Student: What is the target, and where does the binder sit?

Tutor: It is C-type lectin domain family 2 member A from the bat Rhinolophus ferrumequinum. The site spans strands and neighbouring loops, which a 68-residue minibinder meets mainly through its first and third helices.

Student: Here is the target sequence: MECSGEWIGVREKCFYFSDDTRNWTASKRVCSSQGSELAHIDTQEDMEFLKKHTGTKMHWIGLSRKPGESWKWTNGTTFNAWFEITGDGSFAFLNADGVYSSRGFVDIKWICSKPRF

And the starting binder: MSLKKFKKEILDDYEKYIKKNGLEKELEEDIKKLKKAKSLEELVTYMDDFAIKSQMIKKFKKKKKKKQ

The predicted pose of the binder on its target:
Amino acid sequence: MECSGEWIGVREKCFYFSDDTRNWTASKRVCSSQGSELAHIDTQEDMEFLKKHTGTKMHWIGLSRKPGESWKWTNGTTFNAWFEITGDGSFAFLNADGVYSSRGFVDIKWICSKPRF
Amino acid sequence: MSLKKFKKEILDDYEKYIKKNGLEKELEEDIKKLKKAKSLEELVTYMDDFAIKSQMIKKFKKKKKKKQ
């Protein structure tokens, strides 16, 4: 299925950029209610597209970790660290400069993703 | 975008929030910390602190109003 409505197609995925702001957990629930997940980023091309479209705003993505443990995508797979996540937080967000972390309480925008085809 | 531009947008939003919710006294020091942040990491740390504190204050006011 091609990306419809406000979803934007990039290679094999559709991405949705929120207009609203929520904390990480609430953002995850919104993506789930839309038949999607917080953004799962597999390729450099996806990453460059997302960075360009976030502009100046912070957006939650689908990575979290328990203290002292490896980062995991929301689908449970372990992040293989192909990009850096800056900071000591447990929840990841993206902006034009890269990927950072926080304790997940800030209300910021979010990105959802789902398979395109 | 520079940290300065991003901080300005955040501070404008946060100052409107505290005014709208009547939290100027409770969160005045937290706004000062946001203004002093010198890195994105510091700014995000203080934004997390603000979110936690404001949620706690609103819960307290809600419980107090409910009992009255």

How do they fit together?

Tutor: Every structure and outcome here is computed, with no binding measurements behind it. On binder helix 3, L40, V44 and M47 cover target Y100, F93 and M58. Binder T45, D48 and D49 engage target R103, while binder A51 and I52 rest against target F105. From helix 1, F6 touches target M58 and E9 pairs with target K57.

Student: With that as the incumbent, our best design so far, what does E41→K in helix 3 do?

Tutor: Predicted binding is unchanged. The glutamate only grazes target T86 and G87, whereas lysine forms a salt bridge with target D88. Target M58 also trades contact with binder F6 for binder I10. There is no net gain, so E41 stays.

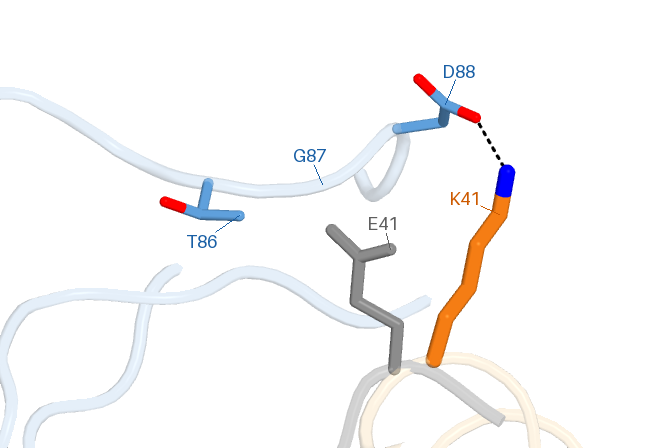
Binder E41→K near target T86, G87 and D88, with the old side chain gray, the new one orange and target residues blue. Only one of the repeated predictions is pictured each time, with dashes for its possible hydrogen bonds; the text goes by what most predictions agree on, which may be fewer bonds.

Student: And D48→H, in the same helix?

Tutor: It is expected to hurt badly. Aspartate hydrogen-bonds to target S102 and the backbone of target R103, F105 and V106, and forms a salt bridge with that arginine. With histidine, the binder cannot be placed reliably. A bulkier, mostly neutral ring probably cannot replace a compact carboxylate here.

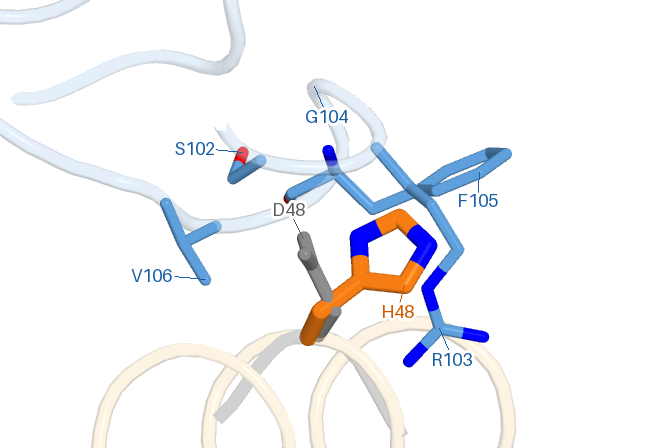
Binder D48→H, overlaid on the incumbent's pose beside target S102 through V106.

Student: What about A51→M, a turn further along?

Tutor: This mutation leaves predicted binding about the same. Alanine and methionine both lean on target F105, and the extra length finds no new partner.

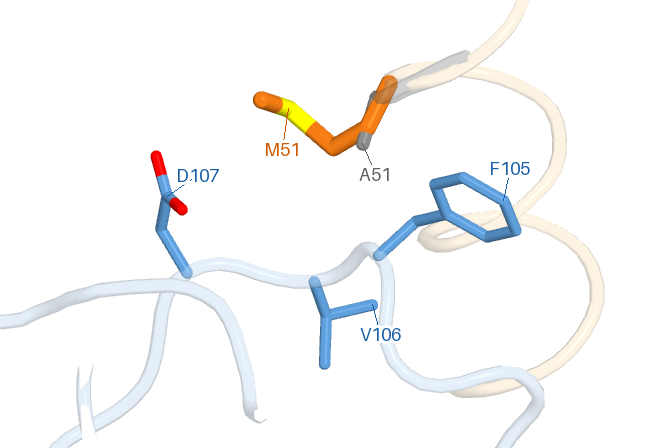
Binder A51→M with target F105, V106 and D107.

Student: How does F60→E, later in helix 3, fare?

Tutor: It is expected to be neutral. Neither the aromatic ring nor the acid keeps any contact with the target.

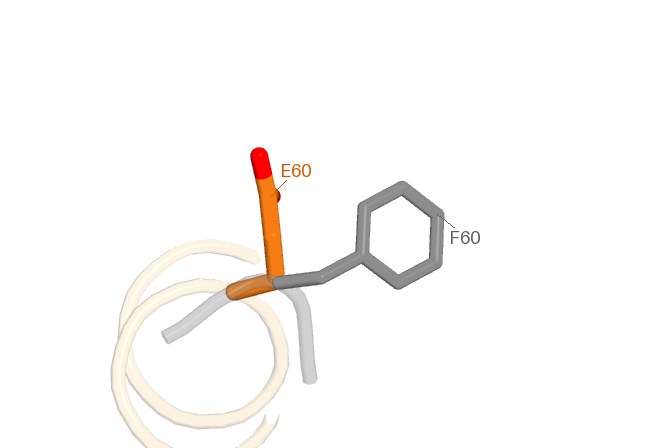
Binder F60→E, with no target residue near enough to draw.

Student: What happens with D49→P in helix 3?

Tutor: It is predicted to destabilize the complex severely. Aspartate forms a salt bridge with target R103, and the proline candidate has no dependable bound arrangement. Proline removes the charge and may also distort the helix right beside binder D48.

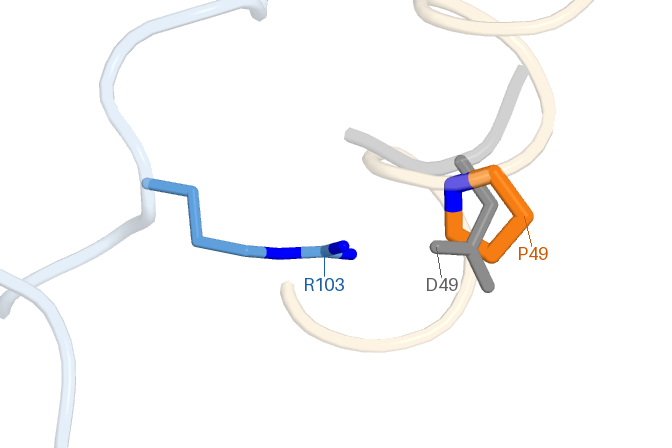
Binder D49→P, overlaid on the incumbent's pose near target R103.

Student: And M47→F, also in helix 3?

Tutor: Predicted binding is sharply reduced. Methionine nestles against target M58, but with phenylalanine the binder's placement is too uncertain to read contacts from. A rigid ring may not fit where a flexible chain does.

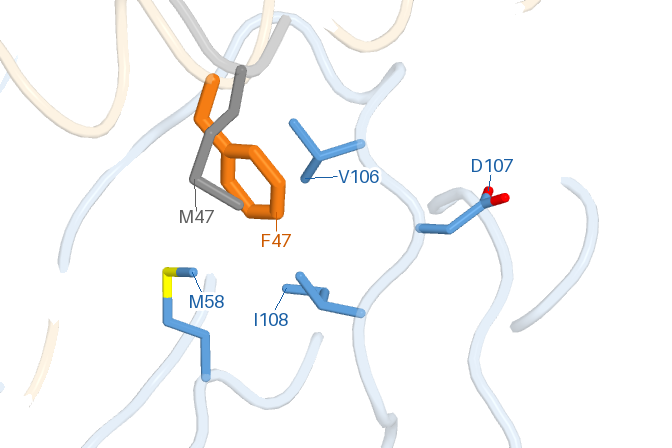
Binder M47→F with target M58, V106, D107 and I108.

Student: What does L40→M, early in that helix, do?

Tutor: It is expected to help. Leucine touches target Y100, while methionine reaches both Y100 and F93, perhaps because its flexible chain adapts to the two rings. Binder F6 also gains contact with target T56, and binder E41 with target T86. This candidate becomes the incumbent.

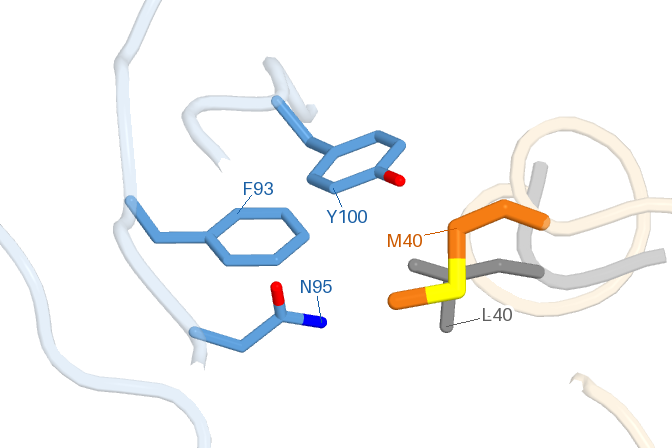
Binder L40→M with target F93, N95 and Y100.

Student: On that background, what about D48→W?

Tutor: Predicted binding is greatly reduced. The aspartate's hydrogen bonds and salt bridge to the target give way to a complex with no trustworthy geometry. As with histidine, a ring seems a poor substitute for a small acid.

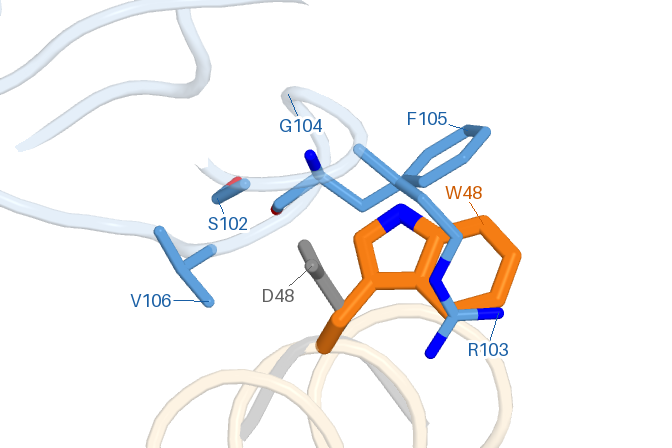
Binder D48→W, overlaid on the incumbent's pose beside target S102 through V106.

Student: And A51→Y?

Tutor: This one is expected to hurt a great deal. Alanine touches only target F105, and tyrosine adds target V106 and D107. Elsewhere, binder I10 meets target M58, while binder E41 leaves target T86 and sits near the like-charged target D88. Since methionine is tolerated here, the stiff ring may be shifting the binder unfavorably despite its extra contacts.

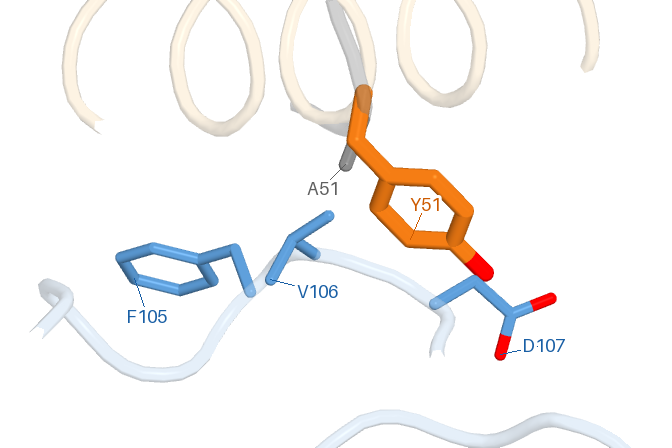
Binder A51→Y with target F105, V106 and D107.

Student: How about F6→V in helix 1?

Tutor: Predicted binding is improved. Phenylalanine lies against target T56 and M58, whereas valine merely brushes those two and target N95. Binder K5 now meets target T56, so the smaller residue may let the helix settle differently, though the contacts do not fully explain the gain. The incumbent now carries V6 and M40.

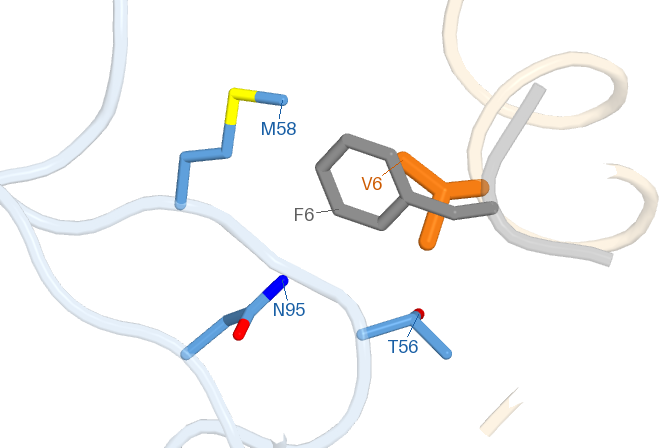
Binder F6→V with target T56, M58 and N95.

Student: What comes of D13→E, further along helix 1?

Tutor: No real change in binding is predicted. Aspartate hardly reaches target K57, and the longer glutamate forms a salt bridge with it. Competition from water may make that pairing worth little, and D13 stays.

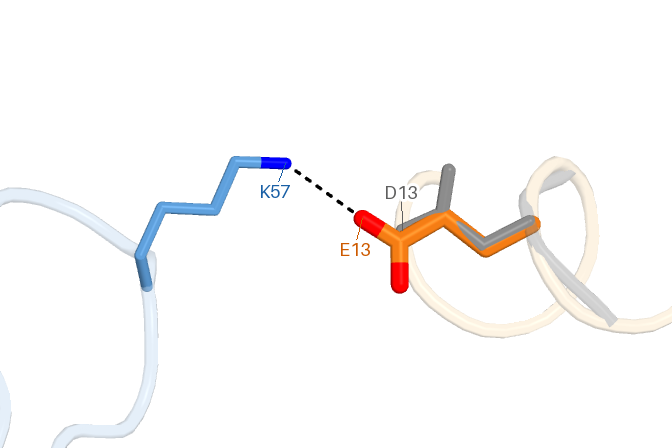
Binder D13→E with target K57.

Student: And S2→F, at the start of helix 1?

Tutor: It is predicted to stabilize the complex. Serine has no lasting target contact, but phenylalanine lies across target G55, T56, N95, A96 and D97, probably burying surface that serine leaves open. Binder V44 also picks up target M58. F2 joins V6 and M40 in the incumbent.

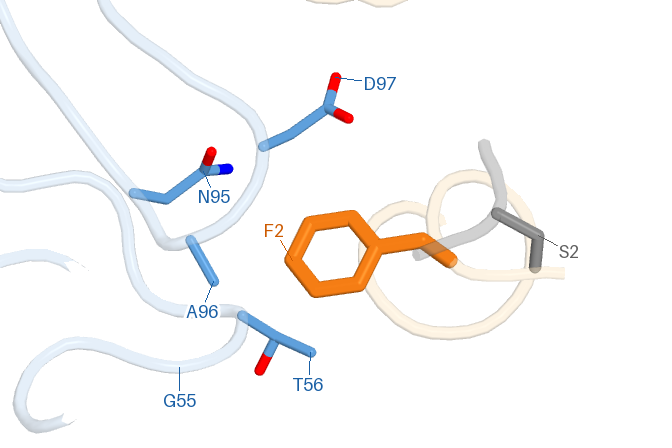
Binder S2→F with target G55, T56, N95, A96 and D97.

Student: What does D48→E do?

Tutor: Predicted binding is reduced. Glutamate keeps the bonds to target S102 and R103 but loses those to the backbone of target F105 and V106. Binder T45 loses its hydrogen bond to target R103, and binder A51 parts from target F105. The penalty is milder than with either ring, suggesting that both charge and length matter.

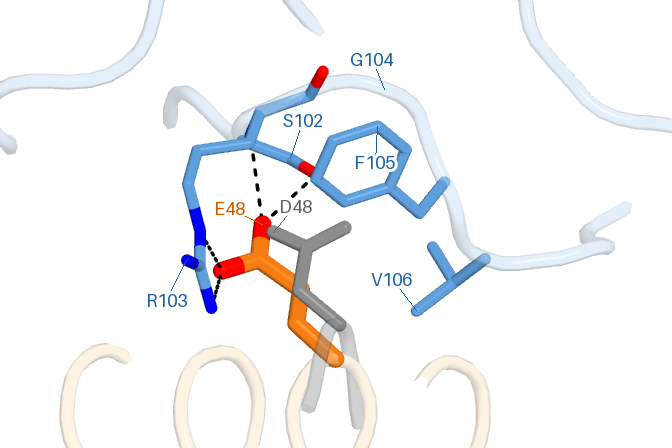
Binder D48→E with target S102 through V106.

Student: How does K8→Q in helix 1 fare?

Tutor: It is expected neither to help nor to hurt. Neither side chain engages the target consistently.

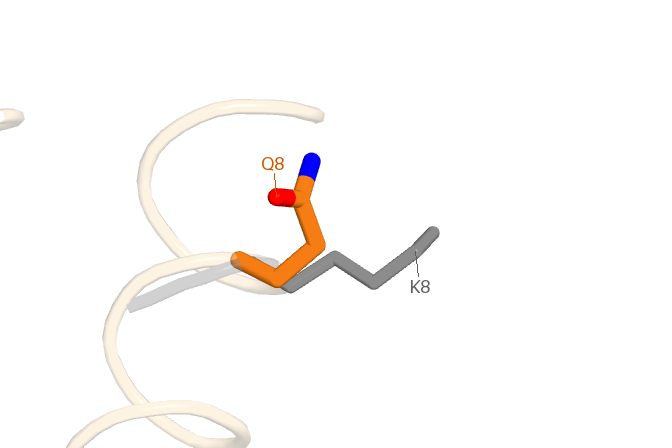
Binder K8→Q, with no target residue close enough to show.

Student: And E9→Q, next to it?

Tutor: Predicted binding holds steady. Glutamine preserves the glutamate's hydrogen bond to target T56 but gives up the salt bridge with target K57, and binder V44 loses touch with target M58. The charge appears dispensable, though the incumbent keeps E9.

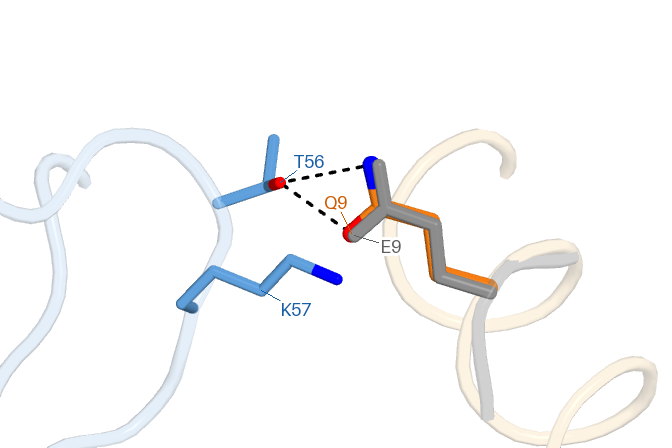
Binder E9→Q with target T56 and K57.

Student: What about K5→P in the same helix?

Tutor: This mutation is predicted to destabilize the complex. Proline touches target T56 as lysine does, but binder F2 loses target G55 and N95, and binder V44 loses target M58. Proline may reshape the start of the helix and partly lift the phenylalanine away.

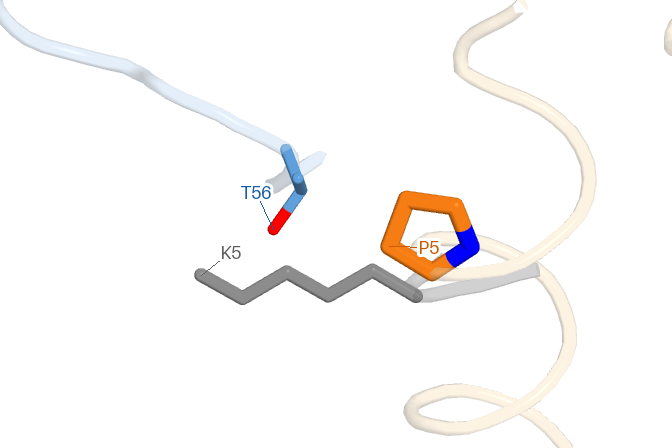
Binder K5→P with target T56.

Student: What happens with N21→Y, late in helix 1?

Tutor: Predicted binding is unchanged. Asparagine has no regular partner on the target, and tyrosine finds none either.

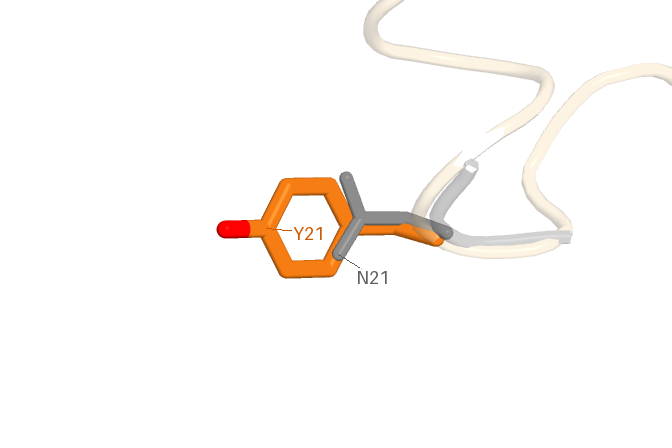
Binder N21→Y, with no target residue within drawing range.

Student: And K65→A, late in helix 3?

Tutor: It is expected to make little difference. The position makes no sustained target contact with either side chain, and K65 stays.

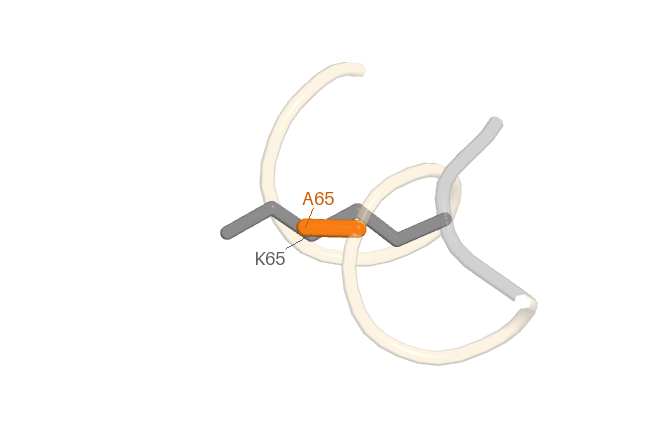
Binder K65→A, with no target residue near enough to appear.

Student: Which candidate is best overall?

Tutor: The one combining S2→F, F6→V and L40→M. Its predicted binding is greatly improved over the start, and its interface is modelled with confidence.

Its sequence is: MFLKKVKKEILDDYEKYIKKNGLEKELEEDIKKLKKAKSMEELVTYMDDFAIKSQMIKKFKKKKKKKQ

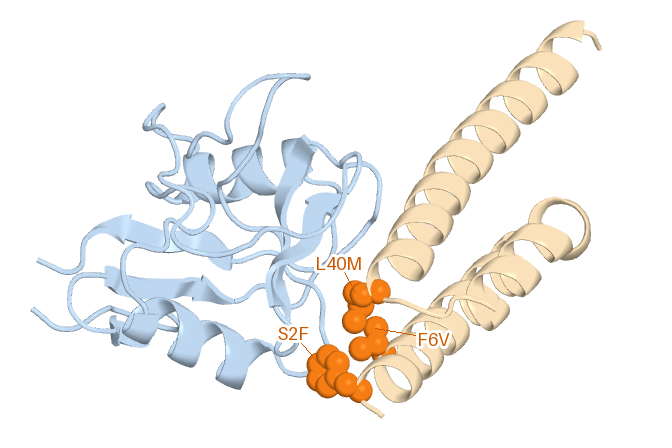
The whole final complex, with the target pale blue, the binder pale orange and the side chains that differ from the start as orange spheres.

Student: So what does this target want from a binder?

Tutor: The predictions favor aspartate at binder position 48, bonding to target S102 and the loop from R103 to V106, with binder T45 and D49 also holding target R103. Around that polar centre they favor nonpolar packing. In the final model, binder M40 meets target Y100, binder V44 meets target M58 and F93, binder M47 meets target M58 and V106, and binder A51 and I52 meet target F105.

On helix 1, they favor phenylalanine at position 2, across target G55, T56 and N95 through D97, and the smaller valine at position 6. Either glutamate or glutamine at position 9 can hydrogen-bond to target T56.

They disfavor the aromatic replacements at binder positions 47, 48 and 51, a longer acid at 48, and proline at 5 or 49. Extra salt bridges from positions 13 and 41, like mutations away from the interface, bring no predicted benefit.